# Substitutions in a minibinder against a Spirochaetales PIN domain protein

The target is a PIN domain-containing protein from Spirochaetales.

Target sequence: MIAVIDVSSAAQILLQTPKKEKFETALRKAKLILSPDLYVSELSNTLWKFCTKKIYSEAECLRFVEDGLGYIDSFTDSKELWKEAFGEAVKNKHPVYDMLYAVLARRNDGILITNDGDLAKICEKLSIKYCF

Starting binder: QPTEGLSAEEKMERHYEEKYGGHLFRLYNPESYRAQKELLAEKLAELEEAEASGDEAKAEQLRRTIAIIEKVLARHEAAMAALQ

Folding the sequences together gives this model.
Amino acid sequence: MIAVIDVSSAAQILLQTPKKEKFETALRKAKLILSPDLYVSELSNTLWKFCTKKIYSEAECLRFVEDGLGYIDSFTDSKELWKEAFGEAVKNKHPVYDMLYAVLARRNDGILITNDGDLAKICEKLSIKYCF
Amino acid sequence: QPTEGLSAEEKMERHYEEKYGGHLFRLYNPESYRAQKELLAEKLAELEEAEASGDEAKAEQLRRTIAIIEKVLARHEAAMAALQ
Repeated sequence: MIAVIDVSSAAQILLQTPKKEKFETALRKAKLILSPDLYVSELSNTLWKFCTKKIYSEAECLRFVEDGLGYIDSFTDSKELWKEAFGEAVKNKHPVYDMLYAVLARRNDGILITNDGDLAKICEKLSIKYCF
Repeated sequence: QPTEGLSAEEKMERHYEEKYGGHLFRLYNPESYRAQKELLAEKLAELEEAEASGDEAKAEQLRRTIAIIEKVLARHEAAMAALQ
């Protein structure tokens, strides 16, 4: 199968939360793992917050970002996704950023791996396969 | 450690284990490479079916997916060659 992973679910694996096993199992089943290029910025900013708050050291946060980037086989340019994502964001009253992930999964007949309950509900509505 | 006599795939597996220690990293992971070759074959077969049935929307979607898989496989192959 083809999977798309977002930062909400990747963080569960990186930070070894109780949900780690579910999302890690889904990643291991995938033959191809994709994400929008937005993932790079989102992941970096998320770990930057942990570093700034001194929850983890700078070295630990850099390692988490490196590991999380390593989950992805290919990044899709947002310029390829934006129009479809914008249309779905308007229809579903949901941020464009999240719709980039859902649209990418749909385009590849894939599964969206997410820890975002609102995004999972939208995937259900749109008949997009998901792991939550 | 010596890599003399190892195949390209065996060199990549050894490098992966030494550097990443079983992390979920995709590049250099021989399991990912094998799985993606299988996926390419699956998608090519699906494309043949879509073309035969005249489902051009599905065929275009599959061609884009196949292009992604081919790029990913080329990265693996370049990485294996660099371990020579």

All structures and substitution effects described here come from prediction rather than measurement.

## 1. R26D/I68T

Binder Arg26, in a loop, forms a salt bridge with target Asp73, hydrogen-bonds to the Lys31 and Gly70 backbones, and lies against Ile33 and Tyr71. Binder Ile68, in helix 3, rests on target Leu34. The mutant is predicted to destabilize the complex. Both new residues only graze the target. Reversing a charge near Asp73 and shrinking a hydrophobic contact could each contribute.

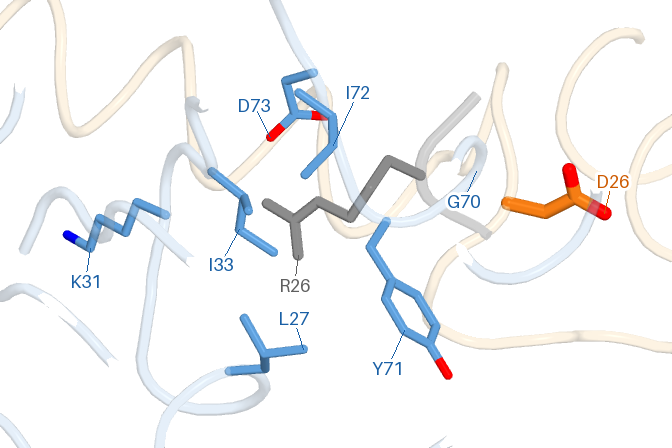
R26D near target Lys31, Gly70 and Asp73, with the old side chain gray, the new one orange and target residues blue. Dashes in these pictures mark polar contacts in a single prediction; the discussion ignores those that don't recur across predictions.

## 2. L24I/S32A

Binder Leu24, in the loop, nestles against target Glu24, Arg28 and Tyr71, while Ser32 in helix 2 skims Lys31. Predicted affinity is essentially unchanged. Ile24 keeps these contacts and adds target Leu27, and Ala32 stays peripheral, as befits conservative substitutions.

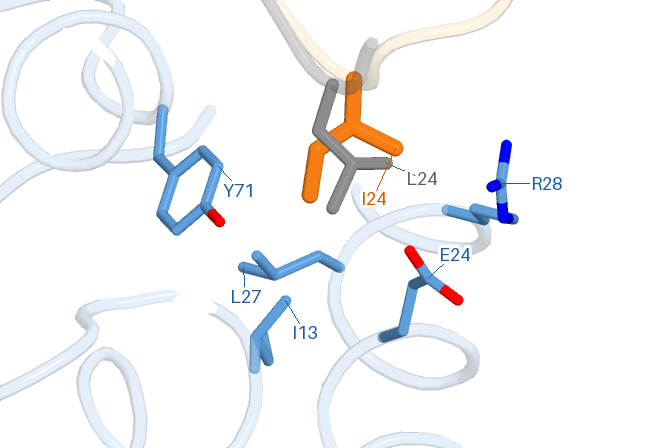
L24I with target Glu24, Leu27, Arg28 and Tyr71.

## 3. Q36Y/R75H

Binder Gln36, in helix 2, touches target Leu32 and hydrogen-bonds to Asp73 and the Lys31 backbone. Binder Arg75, in helix 3, bonds to the Asp73 backbone. The calculation finds little difference. Tyr36 still bonds to Asp73, while His75 loses contact, suggesting that the Arg75 bond is dispensable or compensated.

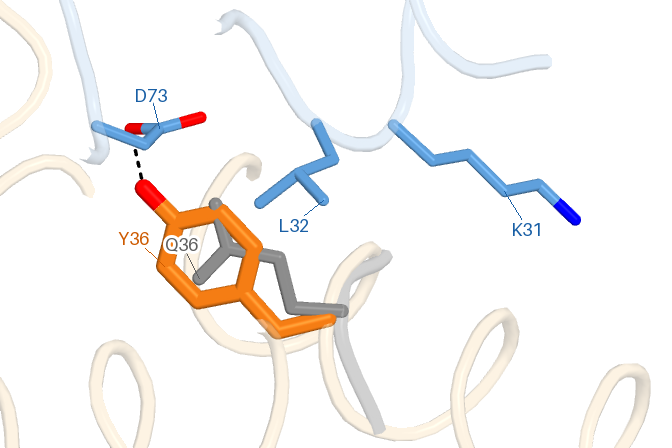
Q36Y with target Lys31, Leu32 and Asp73.

## 4. L24I/L39Y

Binder Leu24 contacts target Glu24, Arg28 and Tyr71, and Leu39 in helix 2 sits against Ile2, Lys31 and Leu32. The mutant comes out far behind in the prediction. Tyr39 loses Leu32, and the binder's Glu42 loses its salt bridge to Lys31. Since L24I was tolerated in mutant 2, the bulky, more polar tyrosine is the likely cause.

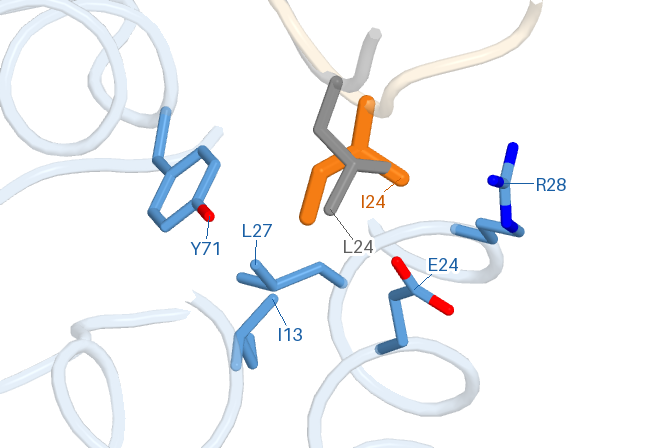
L24I with target Ile13, Glu24, Arg28 and Tyr71.

## 5. H23Y/E42D

Binder His23, in the loop, brushes target Asp67, and Glu42 in helix 2 pairs with Lys31. The change is computed to be neutral. Tyr23 finds no lasting partner, and Asp42 preserves the salt bridge, so a shorter acid appears sufficient.

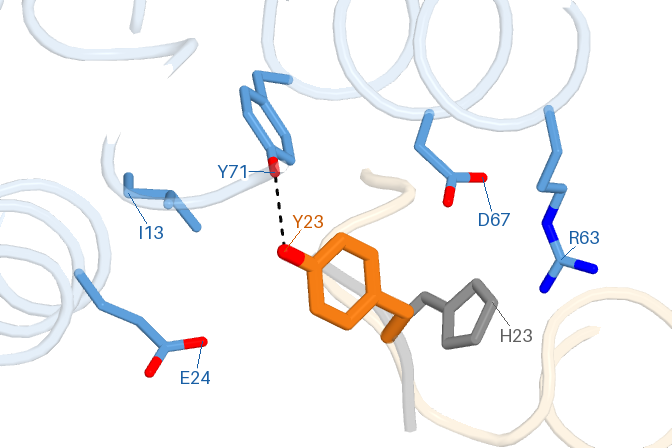
H23Y with target Arg63, Asp67 and Tyr71.

## 6. F25K/R64Q

Binder Phe25, in the loop, covers target Asp67 and Gly70; Arg64 in helix 3 has no consistent partner. Predicted affinity stays level. Lys25 retains both contacts and adds a salt bridge to Asp67, while Gln64 remains unengaged. This site apparently accepts a polar side chain.

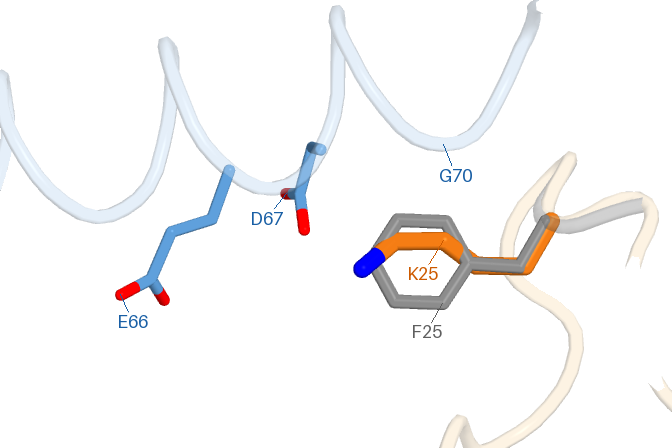
F25K with target Glu66, Asp67 and Gly70.

## 7. R26K/V72N

Binder Arg26 links target Lys31, Gly70 and Asp73, and Val72 in helix 3 leans on Leu32 and Asp73. The pair is disfavored by the calculation. Lys26 keeps the charge but only brushes Gly70, and Asn72 loses Leu32. Either the lost hydrogen bonds or the lost hydrophobic contact may be responsible.

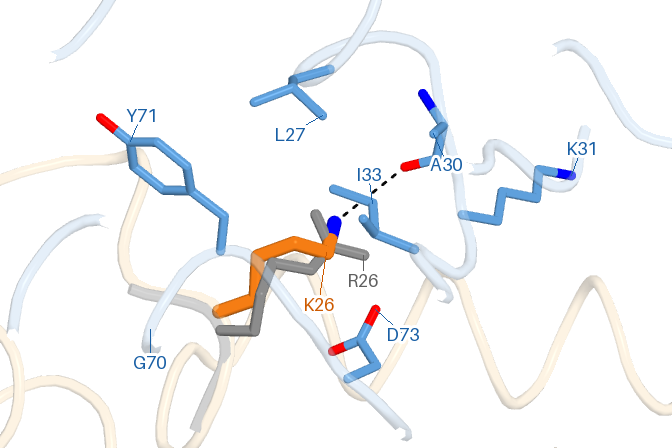
R26K with target Lys31, Gly70, Tyr71 and Asp73.

## 8. L24N/R26K

Binder Leu24 and Arg26 both touch target Tyr71, and Arg26 also pairs with Asp73. The mutant comes out about even in the prediction. Asn24 now skims target Glu66 and Asp67, Lys26 skims Arg28, and binder His23 meets Arg63. The contacts do not explain why losing so much costs so little, which cautions against blaming R26K alone for mutant 7.

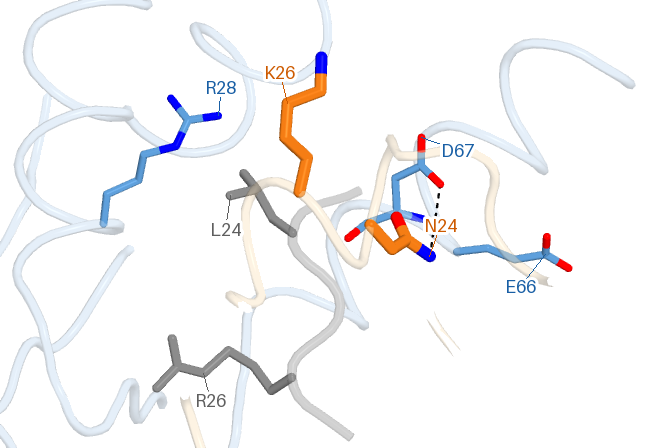
R26K and L24N with target Arg28, Glu66 and Asp67, the old binder overlaid on the new pose.

## 9. K43W/Q61Y

Binder Lys43, in helix 2, grazes target Ile2. Gln61, in helix 3, hydrogen-bonds to the target backbone at Arg106 and Arg107. Predicted affinity is lower. Tyr61 bonds to the Asn108 backbone instead. Trp43 reaches Ile2 and Leu32 as binder Leu39 loses both, so the large ring may displace an existing contact.

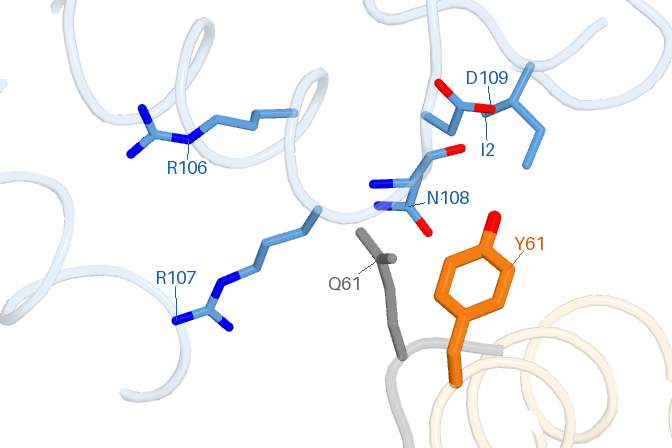
Q61Y with target Arg106, Arg107 and Asn108.

## 10. H23K/K58R

Binder His23 lightly contacts target Asp67, as Lys58 in helix 3 does Asp109. The mutant is predicted to stabilize the complex and becomes the working design. Lys23 lies near the like-charged target Arg63, and Arg58 has no regular partner, so the contacts leave the gain unexplained.

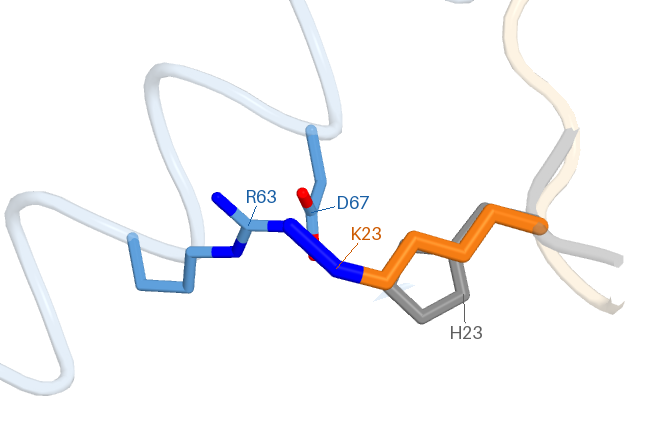
H23K with target Arg63 and Asp67.

## 11. Q36W/V72Q

Binder Gln36 and Val72 both contact target Leu32 and Asp73, and Gln36 bonds to Asp73 and the Lys31 backbone. The change is computed to be strongly unfavorable. Trp36 keeps those bonds, while Gln72 trades Leu32 for a bond to the Asp73 backbone. Binder Arg26 loses Gly70 and Tyr71, perhaps because two larger residues crowd the area around Asp73.

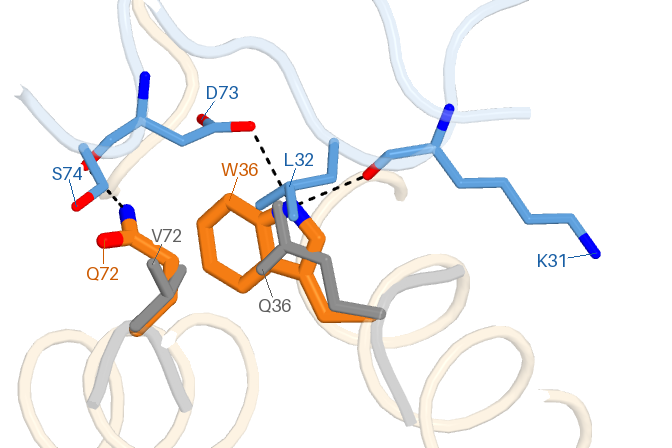
Q36W and V72Q with target Lys31, Leu32 and Asp73.

## 12. I68N/I69V

In binder helix 3, Ile68 rests on target Leu34 and Ile69 skims Leu32. This mutant comes out behind in the prediction. Val69 remains marginal, and Asn68 exchanges Leu34 for a hydrogen bond to Ser74. As with threonine in mutant 1, a polar residue seems a poor replacement for hydrophobic contact here.

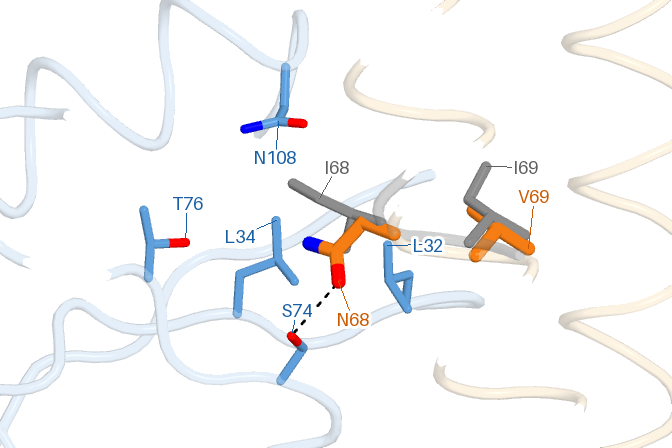
I68N and I69V with target Leu32, Leu34 and Ser74.

## 13. E42L/T65D

Binder Glu42 pairs with target Lys31, and Thr65 in helix 3 hydrogen-bonds to Asn108. Predicted affinity is much lower. Leu42 disengages, Asp65 lies against Ile2, and binder Gln61 loses its bond to Arg106. Losing polar links and placing a charge beside a hydrophobic residue are both plausible costs.

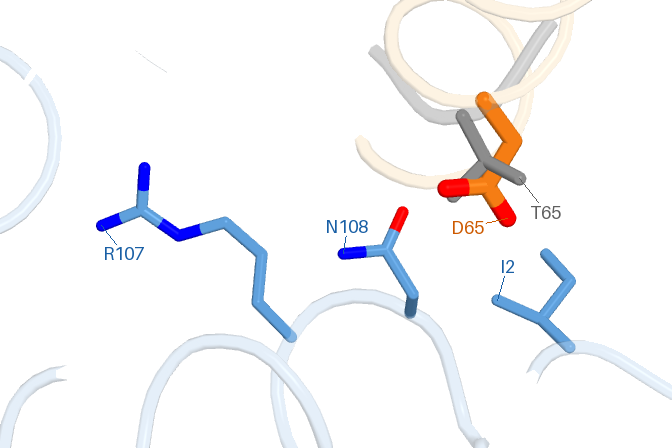
T65D with target Ile2, Arg107 and Asn108.

## 14. F25H/Q36S

In the working design, Phe25 rests on target Gly70, and Gln36 contacts Leu32 and bonds to Lys31 and Asp73. The pair is favored by the calculation and is carried forward. His25 touches Gly70 and hydrogen-bonds to Asp67, and binder Leu24 gains target Ile13. Ser36 gives up its predecessor's bonds. A better-seated loop may explain the gain, though neither substitution is tested alone.

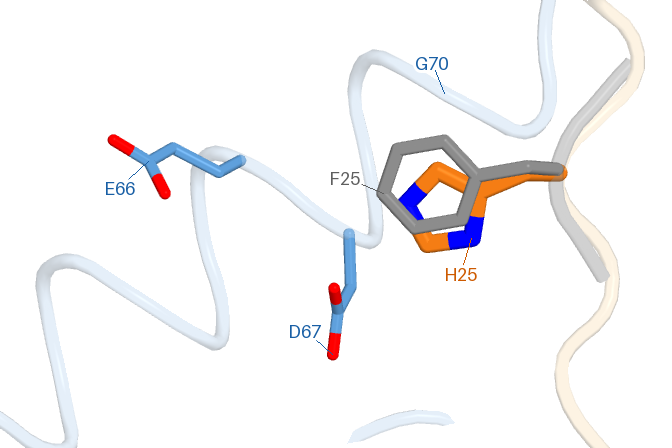
F25H with target Glu66, Asp67 and Gly70.

## 15. R26L/E38D

Binder Arg26 forms a salt bridge with target Asp73, and Glu38 in helix 2 forms one with Lys31. The mutant is predicted to destabilize the complex greatly. Both bridges disappear, and binder Leu24 loses target Ile13, Glu24 and Arg28. Leucine lacks arginine's polar tip, and Asp38 may be too short.

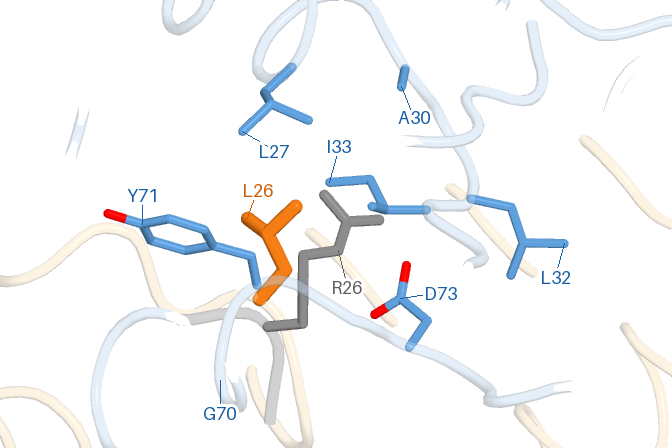
R26L with target Ile33, Gly70, Tyr71 and Asp73.

## 16. E60A/R75K

In binder helix 3, Glu60 has no lasting target contact, while Arg75 bonds to the Asp73 backbone. The computed effect is negligible. Ala60 is equally uninvolved, and Lys75 supplies the same backbone bond.

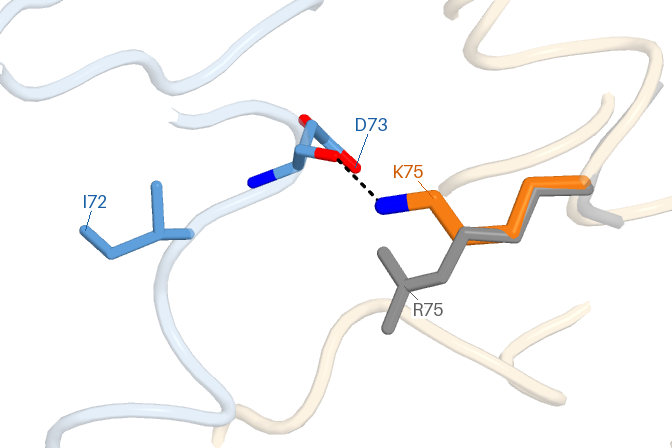
R75K with target Ile72 and Asp73.

## 17. L40H/E48A

Binder Leu40 and Glu48, both in helix 2, make no persistent contact with the target. The prediction hardly moves. Neither replacement engages the target, consistent with positions outside the interface.

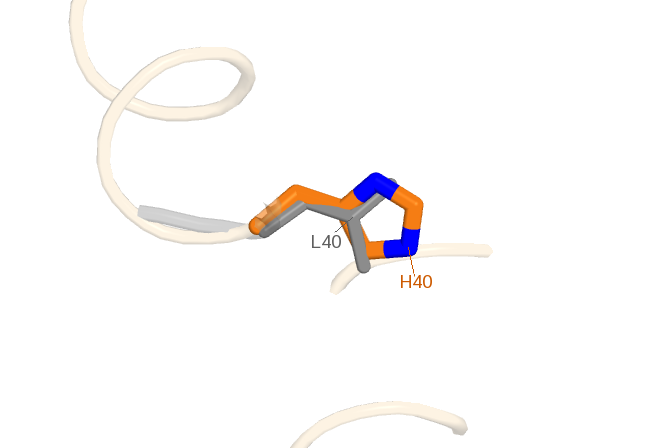
L40H, with no target residue near enough to show.

## 18. R26N/V72R

Binder Arg26 holds the salt bridge to target Asp73, and Val72 touches Leu32 and Asp73. These substitutions are heavily disfavored by the calculation. Arg72 takes over the salt bridge and Asn26 bonds to Gly70 and Asp73, but position 26 loses Lys31, Ile33 and Tyr71. Binder His25 also loses its bond to Asp67. Pairing with Asp73 from the helix apparently cannot replace anchoring the loop.

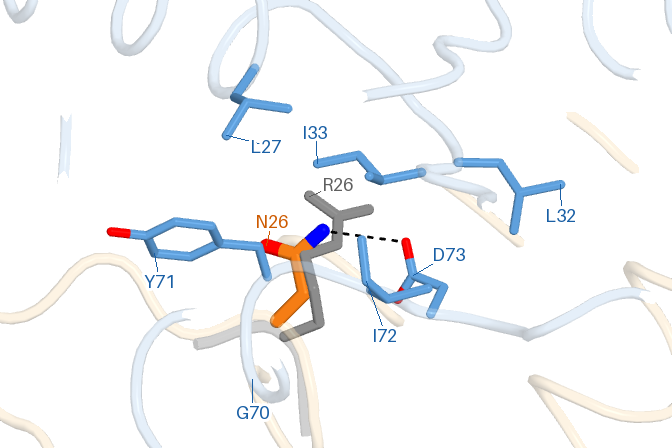
R26N with target Ile33, Gly70, Tyr71 and Asp73.

## 19. R26E/S32N

Binder Arg26 ties the loop to target Lys31, Gly70 and Asp73, and Ser32 grazes Lys31. Predicted affinity is far lower. The binder shifts position: Glu26 only skims target Arg28, Asn32 disengages, and His25 leaves Asp67 and Gly70. Repulsion between Glu26 and Asp73 is a likely contributor.

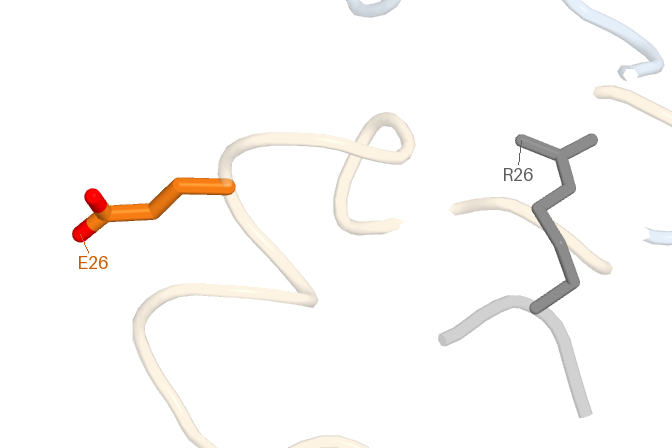
R26E, with the old binder overlaid on the new pose and no target residue near enough to show.

## The final design

The best design overall is mutant 14, which carries H23K/F25H/Q36S/K58R and has higher predicted affinity than the starting binder. Its interface is modelled confidently, and here Lys23 forms a salt bridge with target Asp67.

Final sequence: QPTEGLSAEEKMERHYEEKYGGKLHRLYNPESYRASKELLAEKLAELEEAEASGDEARAEQLRRTIAIIEKVLARHEAAMAALQ

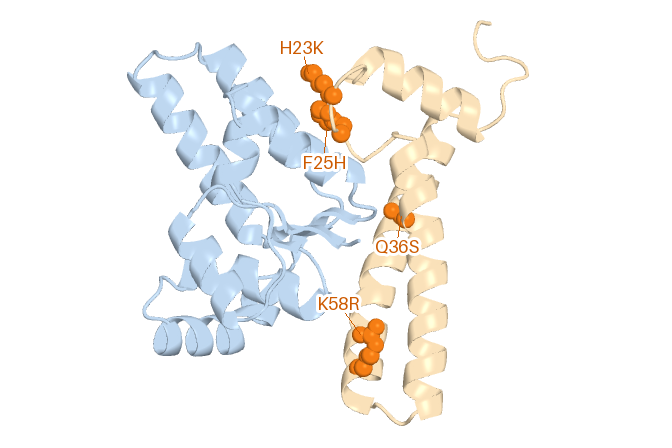
The final complex, with the target pale blue, the binder pale orange and side chains that differ from the start as orange spheres.

## What the target wants from a binder

In the binder's loop, the predictions favor arginine at 26, linking target Lys31, Gly70 and Asp73. Every mutant replacing it falls behind except L24N/R26K. They also favor a branched hydrophobic residue at 24, and are compatible with lysine at 23 and histidine at 25 facing target Asp67.

On the helices, the calculations favor aliphatic Leu39, Ile68 and Val72 against target Ile2, Leu32 and Leu34. Around these, they support keeping Glu38 and an acid at 42 for target Lys31, and the neutral hydrogen-bonding Gln61 and Thr65 for target residues 106 to 108. Serine suffices at 36, and positions 32, 40, 48, 60, 64 and 75 appear tolerant.

Because substitutions come in pairs, individual effects remain inferences. The predictions argue against acids at 26 or 65, bulky aromatics at 39 or 43, and polar residues at 68 or 72, even where these make a new hydrogen bond or salt bridge.